# Mutating an antibody Fv against a bacterial sterol-binding protein

The target is a bacterial sterol-binding protein: MSLELVTAGLKEKIGEDCGLGATVKFDFGDSGKLFLDATQTPNIINNDDADAQCTMVLSIENFMSMASGELDGTAAFMSGKLKIQGDMGIAMKLGPMLA

The starting Fv, with heavy (HC) and light (LC) chains each numbered sequentially: VH: EVQLVQSGAEVKKPGESLKISCKGSGYNFTYAFIGWVRQMPGKGLEWMGIIFLYKSDARYSPSFQGQVTISADKSITTAYLQWSSLKASDTAMYYCARIDGYIDDEPIHWGQGTLVTVSS VL: DIVMTQTPLSSPVTLGQPASISCRSSQSLVDFDGNLYLYWLQQRPGQPPRLLIYEASKLDSGVPDRFSGSGAGTDFTLKISRVEAEDVGVYYCMQIDGYYVTFGGGTKVEIK

Backbone model:
């Protein structure tokens, strides 16, 4: 479980244009950041700690569990395994795109 | 500031229907989870179920499945708990609670309670 | 279903003395991060519940530092270092697993 692997996975999953139209940051704490600017084509994906419209704070392990379907993202948000800052509407749109 | 304001106390007879409300205000309430908790006189807390306001998706504790209906009107940020036919054993205090994972918010907020009294 | 068992049922305490409340879960509450999704609630007489502690040990906003939480796996403790008159009430542990919530049976703290 490394930042490099999840970054490569996100690039593969969403391609050059995903239709989100927003900026998102995944904050893995000490494990680093994963930033997506989907307001542009091609998408910008990097590991910069930039401001985003929606910041999703979780462990890399919980991120992978959600991607595999083992952890329901809505339940994770309810329990605090997934914490959100900013526009929740963006998070709700992004979830289906990553499934 | 998150606030949950519940409807007023109810005095009912067995067999009557009832719908009580929990109106929320505060940041991002559209994406809130509102749970319902029963406390029978002199007893502890019992989880009844929860609704995700955004999807109006209700989930029930097995003990309460089929016993009550949890619903919501997200346009007015309100959750409801309702009975089609009250029993004397439904006499209790009912609390609503908001649970969420927003970073800048406390993880749990409680309503003031609604006392329901069901007696002949 | 996860069962939460609290002890003692009642804890009469002299003002200024410590109180200790235990909560045991039937299953481990630890996730991959080592985070403990256990909460402590206080219910003063005639009032709704109030959150005291989340993630087993983190104090909620406005909770006095005489309250502390600890524990690992299945065994959790709430301590009040010096009980004050305003601490009278019933204390509950609580856990969330998926969409399901369970409470402990409660521990009544009272001044003797």
């Amino acid at each position: 479980m490394s930042l490099e692997l999840v970054t490569a996975g996100l690039k593969e999953k969403i391609g050059e244009d995903c239709g989100l139209g927003a900026t998102v940051k995944f904050d893995f704490g000490d494990s680093g950041k994963l930033f997506l600017d989907a307001t542009q084509t091609p998408n910008i994906i990097n590991n910069d700690d930039a401001d985003a419209q929606c910041t999703m704070v979780l462990s890399i392990e919980n991120f992978m569990s959600m991607a595999s379907g083992e952890l329901d993202g809505t339940a994770a948000f309810m329990s605090g395994k997934l914490k959100i800052q900013g526009d929740m509407g963006i998070a709700m749109k992004l979830g289906p795109m990553l499934a | 500031e998150v606030q949950l304001v519940q409807s007023g106390a109810e005095v009912k007879k067995p067999g009557e229907s009832l719908k009580i409300s929990c109106k929320g205000s505060g940041y991002n309430f559209t994406y809130a989870f509102i749970g319902w908790v029963r406390q029978m006189p002199g007893k502890g807390l019992e989880w009844m179920g929860i609704i995700f306001l955004y999807k109006s998706d209700a989930r029930y504790s097995p003990s309460f499945q089929g016993q009550v209906t949890i619903s919501a009107d997200k346009s007015i940020t309100t959750a409801y708990l309702q009975w089609s036919s009250l029993k004397a054993s439904d006499t209790a205090m009912y609390y609503c609670a908001r649970i969420d994972g927003y970073i800048d918010d406390e993880p749990i907020h409680w309503g003031q309670g609604t006392l329901v009294t069901v007696s002949s | 279903d996860i069962v939460m068992t609290q002890t003692p049922l009642s804890s009469p305490v002299t003002l200024g003395q410590p109180a200790s409340i235990s909560c045991r879960s039937s299953q481990s509450l630890v996730d991959f991060d080592g985070n403990l999704y256990l909460y402590w609630l206080q219910q003063r007489p005639g009032q709704p519940p109030r959150l005291l502690i989340y993630e087993a040990s983190k104090l909620d906003s406005g909770v006095p530092d005489r309250f502390s939480g600890s524990g690992a796996g299945t065994d959790f403790t709430l301590k009040i270092s010096r009980v004050e008159a305003e601490d009278v009430g019933v204390y509950y542990c609580m856990q969330i697993d998926g969409y399901y919530v369970t409470f402990g049976g409660g521990t009544k703290v009272e001044i003797k």

All structures and outcomes here are computed predictions, unverified by experiment.

## Candidate 1: HC Y31K + HC Y54N + LC D33N + LC Y39W

The predicted binding outlook is strongly negative. In the parent, HC Tyr31 rests against target Met88 and Met92, and HC Tyr54 also covers Met92. LC Asp33 hydrogen-bonds to target Ser59, close to the like charge of Glu61, while LC Tyr39 bonds to the target's Ser79 backbone.

The mutant cannot be placed reliably, so its contacts are unknown. Replacing aromatic rings with polar groups beside methionines plausibly costs packing, but any of the mutations could contribute. The starting design remains the parent.

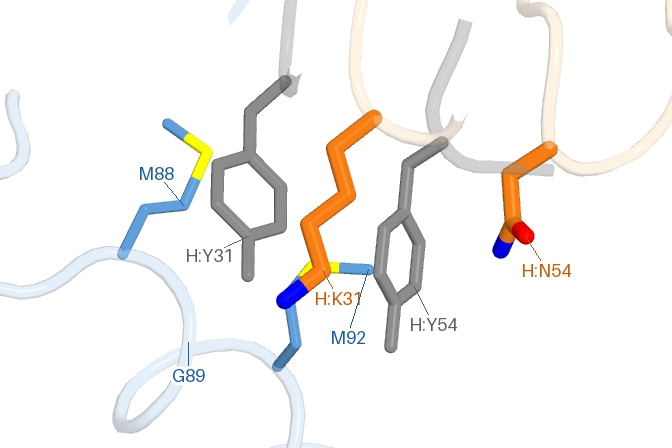
HC Y31K + HC Y54N beside target Met88, Gly89 and Met92, with old side chains gray, new ones orange and target residues blue. In every panel, a dashed line is a polar contact in that particular model; some don't hold up in repeat predictions, and the text doesn't count them.

## Candidate 2: HC Y31I + HC D104Q

In complex with the target, this variant is predicted to reduce affinity. It removes the HC Tyr31 ring from the methionine patch and replaces HC Asp104, which hydrogen-bonds to target Gln85, with a longer, neutral amide.

Again, no dependable binding geometry emerges. Isoleucine is hydrophobic but may lack the reach and flat face of tyrosine, though that effect cannot be separated from D104Q. The parent stays.

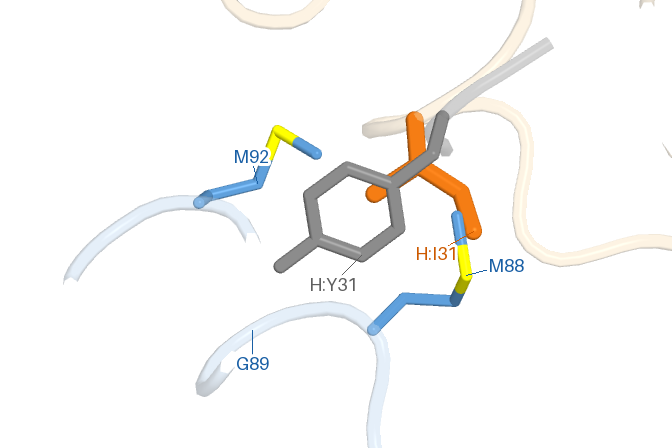
HC Y31I beside target Met88, Gly89 and Met92.

## Candidate 3: HC Y31H + LC D31I + LC F32L

According to the prediction, these mutations make the binder worse at holding the target. HC His31 keeps target Met88 but no longer reaches Met92, and LC Ile31 gives up the aspartate's contact with target Lys81. LC Leu32 settles against target Glu61, which phenylalanine only grazes, but offers nothing to its charge.

Hydrogen bonds from HC Tyr27 to the target's Gly86 backbone and from HC Asp104 to Gln85 also disappear. The cost may be spread over both chains, and nothing is kept.

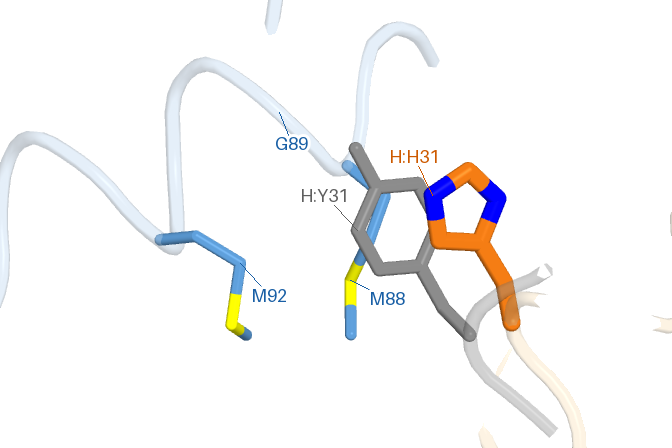
HC Y31H with target Met88, Gly89 and Met92.

## Candidate 4: LC F32K + LC K58N

The computed binding outlook is positive. In CDR-L1, LC Phe32 only brushes a polar patch formed by target Glu61, Asn62 and Ser65. Lysine lies along Glu61 and forms a salt bridge with it. LC position 58 has no lasting target contact before or after.

Elsewhere, LC Tyr99 gains hydrogen bonds to target Thr74 and the Ala75 backbone, while HC Tyr27 loses its bond to target Gly86 and HC Phe52 leaves Thr74. Charge pairing is the likeliest explanation for the gain, although F32K is not tested alone. This candidate becomes the parent.

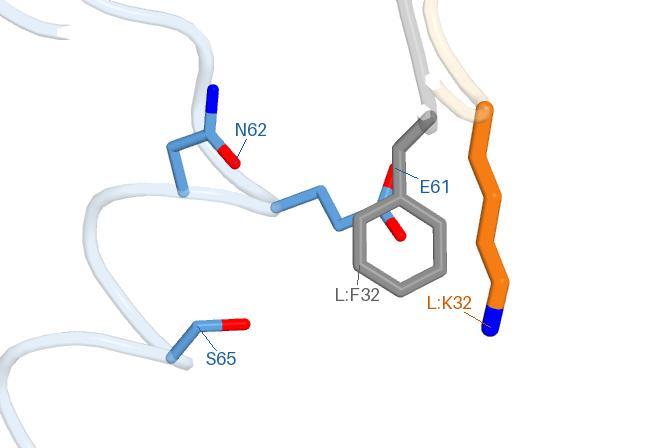
LC F32K beside target Glu61, Asn62 and Ser65.

## Candidate 5: HC F33W + HC D104Q

For the modelled complex, this is a strongly affinity-reducing change. HC Trp33 touches the same target residues as phenylalanine: Thr74, Phe77 and Met78. HC Gln104 loses the aspartate's hydrogen bond and only skims target Gln85 and Gly86.

Other contacts give way too: HC Ile99 with target Met78, LC Tyr39 with the Ser79 backbone, and the packing of LC Tyr99 against Asp72. The larger indole may be crowding the interface, so an unchanged set of partners need not mean an unchanged fit. The parent is retained.

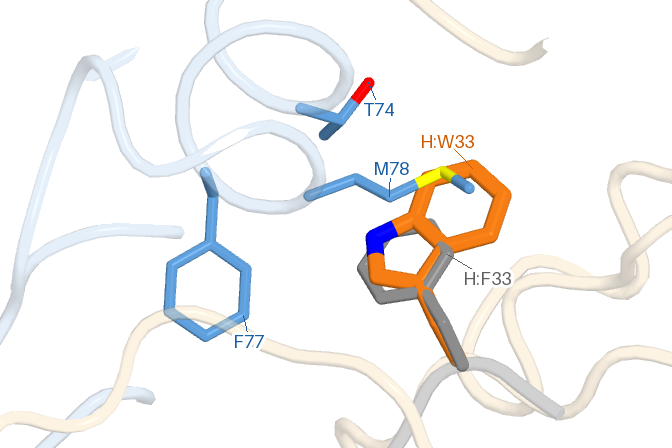
HC F33W against target Thr74, Phe77 and Met78.

## Candidate 6: LC E55D + LC I96L

The prediction has this pair weakening the binder's hold. Locally, both look harmless. LC Asp55 preserves the salt bridge to target Lys83, and LC Leu96 adds target Met78 to the existing Ser79 contact. HC Phe52 also returns to target Thr74.

However, LC Tyr39 and LC Tyr99 lose their hydrogen bonds to target Ser79 and Thr74, respectively. Altered length and branching may disturb the fit, but the contacts do not clearly explain the result. Neither mutation carries forward.

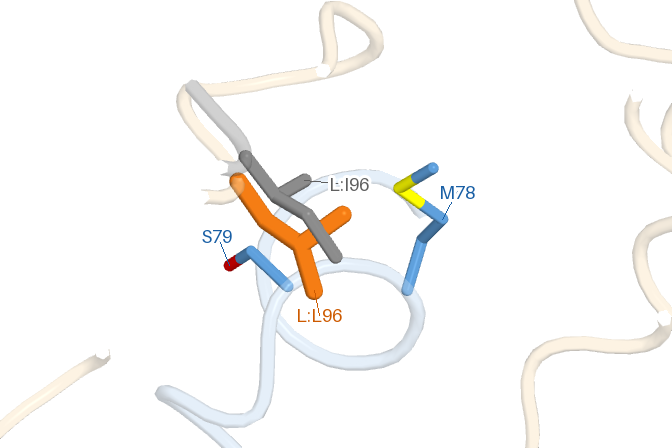
LC I96L beside target Met78 and Ser79.

## Candidate 7: HC T30I + HC A58T + LC N35T + LC Y39T

The binding outlook is predicted to be favorable. None of the new side chains stays in contact with the target. HC positions 30 and 58 have no such contact to begin with, LC Thr35 drops a faint touch on target Ser59, and LC Thr39 loses tyrosine's bond to the Ser79 backbone.

The gains are indirect: HC Phe52 meets target Thr74, LC Asp31 meets Lys81, and LC Ile96 meets Met78. Meanwhile, hydrogen bonds from LC Asp33 to target Ser59 and from LC Tyr99 to Thr74 are lost. The loops may be seating better, with no single mutation clearly responsible, and the LC Tyr39 bond appears dispensable here. This becomes the parent.

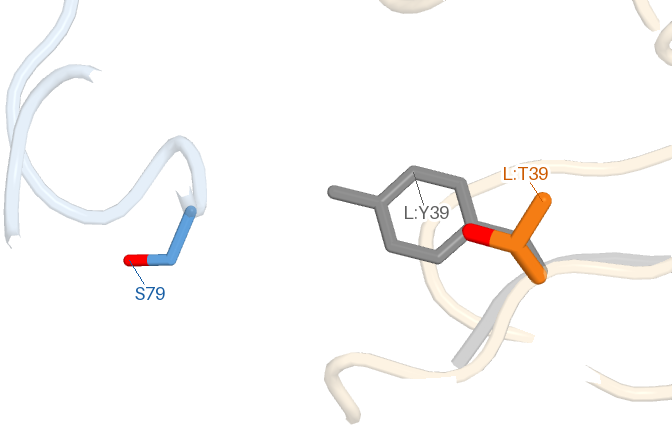
LC Y39T near target Ser79.

## Candidate 8: HC G101T + HC I103V + LC Y37T + LC Y99R

This variant is expected to cut affinity for the target sharply. In the parent, HC Gly101 makes backbone-to-backbone hydrogen bonds with target Phe77 and Ile84. Threonine keeps that pairing only with Ile84, touches Gly80, and uses its side chain to bond to the Phe77 and Leu82 backbones. HC Val103 retains isoleucine's contacts.

The light chain loses more. LC Thr37 no longer reaches target Lys81. LC Tyr99 lies across target Asp72, Thr74, Ala75 and Met78, bonding to Asp72 and the Ala75 backbone, whereas arginine merely grazes Met78 and forms no salt bridge with Asp72. Losing these tyrosines is a plausible cause, and the parent stands.

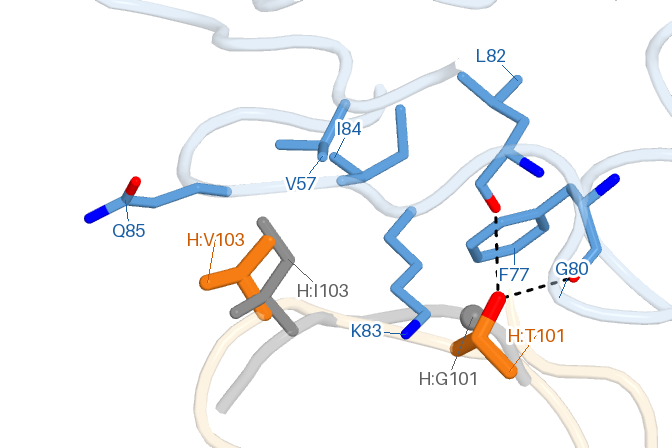
HC G101T + HC I103V with target Val57, Phe77, Gly80 and Leu82 through Gln85.

## Candidate 9: HC K55W + HC I103Q + LC D33S + LC Y99M

According to the prediction, this set leaves the binder far worse at holding the target. HC Ile103 normally lies against target Val57, Lys83, Ile84 and Gln85, pairing its backbone with Ile84. Glutamine keeps only a faint touch on Ile84, and HC Gly101 loses its bond to target Phe77. Since valine preserves the pairing, a β-branched hydrophobic residue probably helps this loop follow the target strand.

LC Met99 keeps much of tyrosine's packing but none of its hydrogen bonds, and LC Ser33 loses target Ser59. HC Trp55 gains firmer contact with target Met92, apparently too little to compensate. The parent is unchanged.

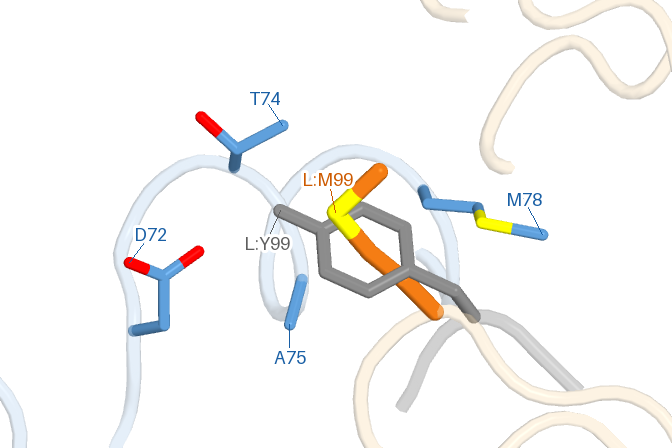
LC Y99M beside target Asp72, Thr74, Ala75 and Met78.

## Candidate 10: HC F33Y + LC Y37A + LC Y99R

The modelled binding outlook is very poor. HC F33Y adds a hydroxyl to the ring facing target Thr74, Phe77 and Met78. LC Y37A removes the ring beside target Lys81, and LC Y99R removes the tyrosine bonded to target Asp72 and Ala75.

The resulting complex is too uncertain to read new contacts from. Candidate 8 loses the same LC tyrosines, which suggests a shared cause. These mutations are dropped.

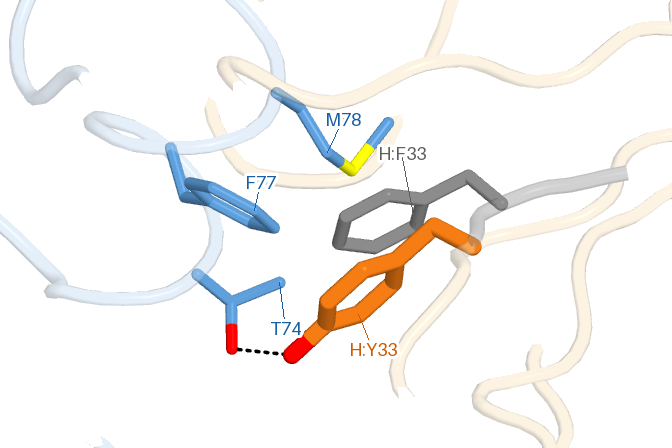
HC F33Y with target Thr74, Phe77 and Met78.

## Candidate 11: HC F33Y + HC G101D + LC Y37L

For the complex, this combination is computed to be strongly affinity-reducing, and it has no trustworthy bound arrangement. HC Gly101 normally approaches the target backbone at Phe77 and Ile84, where aspartate would probably put bulk and negative charge near carbonyl oxygens.

The added hydroxyl at HC position 33, or leucine replacing the LC ring beside target Lys81, could also matter. The parent remains in place.

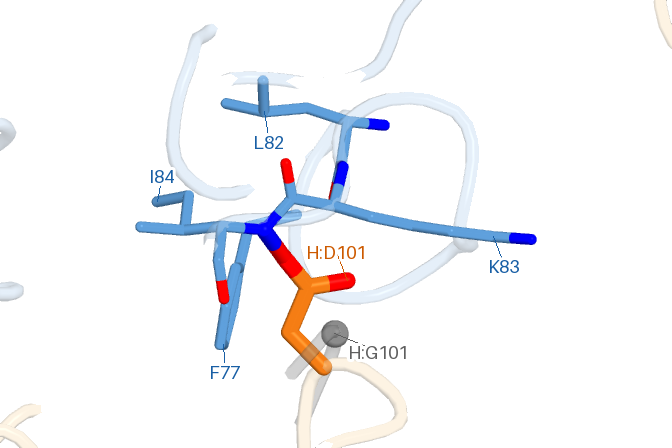
HC G101D near target Phe77, Leu82, Lys83 and Ile84.

## Candidate 12: HC F33Y + HC Y102R + HC I103V

The binder is predicted to hold the target much less well. HC Tyr102 covers a hydrophobic patch of target Phe77, Ile84 and Met88, which arginine hardly engages, plausibly because its charge prefers water. HC Val103 keeps the backbone pairing but this time loses target Val57.

HC Tyr33 retains its packing and adds a hydrogen bond to target Thr74, yet bonds from HC Asp104 to target Gln85 and LC Tyr99 to Ala75 vanish. Every candidate containing F33Y fares badly, though always alongside other suspects. The parent stays.

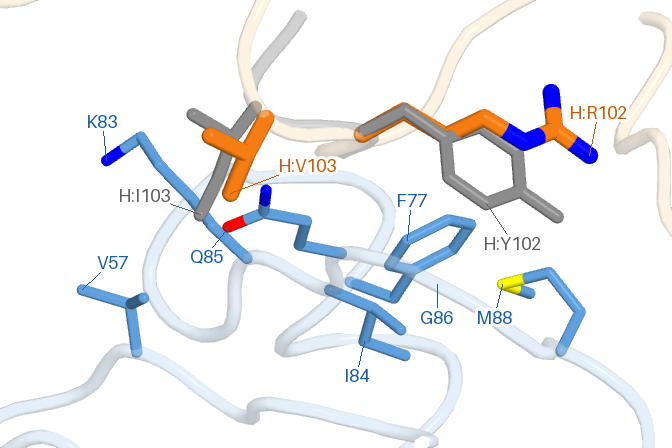
HC Y102R + HC I103V among target residues including Val57, Phe77, Ile84 and Met88.

## Candidate 13: HC Y27N + HC F52I + HC I108L

The predicted outlook for binding is positive. HC Asn27 lacks the bond that tyrosine makes to the target's Gly86 backbone in the current parent. HC Ile52 only brushes target Thr74, where phenylalanine sits firmly, and HC position 108 has no sustained target contact either way.

Around them, framework residue HC Trp47 now reaches target Met78, HC Asp104 switches its hydrogen bond from target Gln85 to the Gly86 backbone, and HC Ile103 loses its packing against Ile84. Smaller side chains may let the target settle differently, though the mutated positions' own contacts do not explain the gain. This becomes the parent.

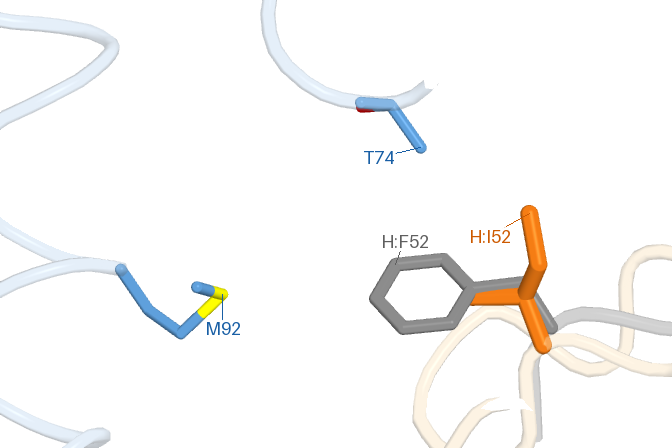
HC F52I near target Thr74 and Met92.

## Candidate 14: HC D100G + LC Y99H

In the modelled complex, this variant greatly reduces affinity. HC Gly100 only grazes target Phe77 and Met78, where aspartate rests against Phe77. LC His99 keeps none of tyrosine's contacts, perhaps because its ring is too short.

The binder also shifts on the target. HC Arg59 gains a salt bridge with target Asp72, HC Ile52 meets Thr74 and HC Tyr54 meets Met88. In exchange, HC Tyr31 leaves target Gly89 and Met92, and HC Trp47 leaves Met78. The new contacts apparently cannot replace the old arrangement, so the parent is kept.

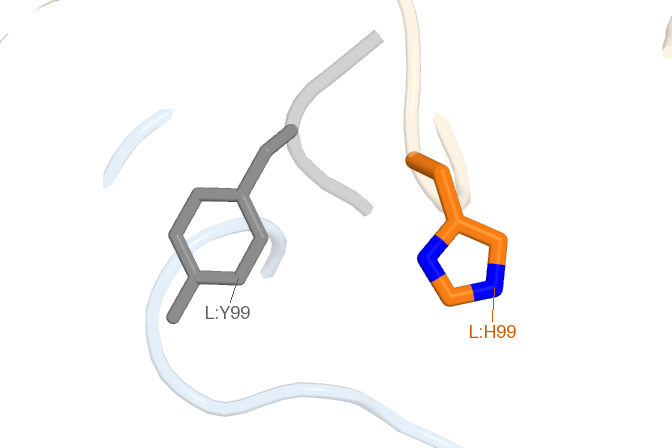
LC Y99H with the old binder laid onto the new pose and no target residue close enough to draw.

## Candidate 15: HC D104N + LC Y99V

According to the prediction, these mutations greatly weaken the binder's hold. HC Asn104 loses the bond to the target's Gly86 backbone and barely reaches Gln85. LC Val99 retains only target Met78, giving up Asp72, Thr74 and Ala75.

HC Ile103 regains target Val57, but the hydrogen bonds and packing lost at both mutated sites probably outweigh that. Neither mutation is kept.

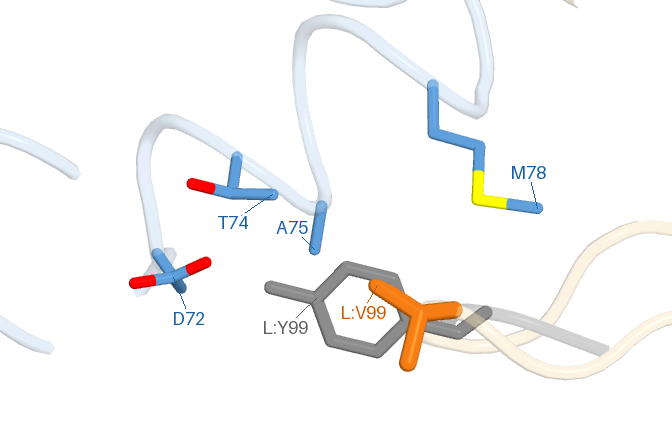
LC Y99V with target Asp72, Thr74, Ala75 and Met78.

## The final design

The best design overall is candidate 13: VH: EVQLVQSGAEVKKPGESLKISCKGSGNNFIYAFIGWVRQMPGKGLEWMGIIILYKSDTRYSPSFQGQVTISADKSITTAYLQWSSLKASDTAMYYCARIDGYIDDEPLHWGQGTLVTVSS VL: DIVMTQTPLSSPVTLGQPASISCRSSQSLVDKDGTLYLTWLQQRPGQPPRLLIYEASNLDSGVPDRFSGSGAGTDFTLKISRVEAEDVGVYYCMQIDGYYVTFGGGTKVEIK

It carries HC Y27N + T30I + F52I + A58T + I108L and LC F32K + N35T + Y39T + K58N. It is predicted to bind far better than the start, with a confidently modelled interface. Here LC Lys32 still lies against target Glu61, but forms its salt bridge with Glu70 and a hydrogen bond with Ser65.

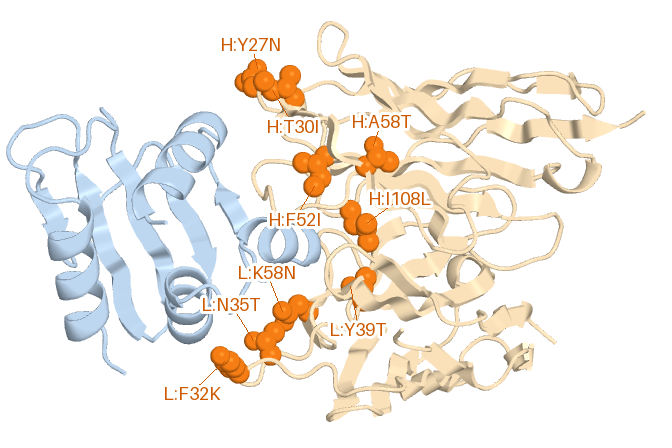
The final complex, with the target pale blue, the binder pale orange and side chains that differ from the start as orange spheres.

## What this target wants from a binder

The predictions favor hydrophobic cover over target Phe77, Met78, Met88 and Met92. HC Phe33, Trp47, Ile50 and Ile99 join LC Ile96 around Met78, while HC Tyr31, Tyr54 and Tyr102 supply aromatic surface across the rest. Along the target strand at Ile84, they favor backbone pairing through a small HC Gly101 and a β-branched HC Ile103, with HC Asp104 hydrogen-bonding nearby.

LC position 99 appears to need tyrosine's combination of ring and hydroxyl, since every candidate replacing it fares far worse. At the edges, the favored designs place LC Lys32 near the target's glutamates, LC Glu55 opposite target Lys83, and LC Tyr37 against target Lys81.

The predictions argue against charged replacements for the interface aromatics, extra bulk at HC positions 33 and 101, and amides at HC position 104. They tolerate losing the hydrogen bonds of HC Tyr27 and LC Tyr39, in both cases alongside added packing on target Met78. Because every candidate combines mutations, these single-position preferences remain inferences.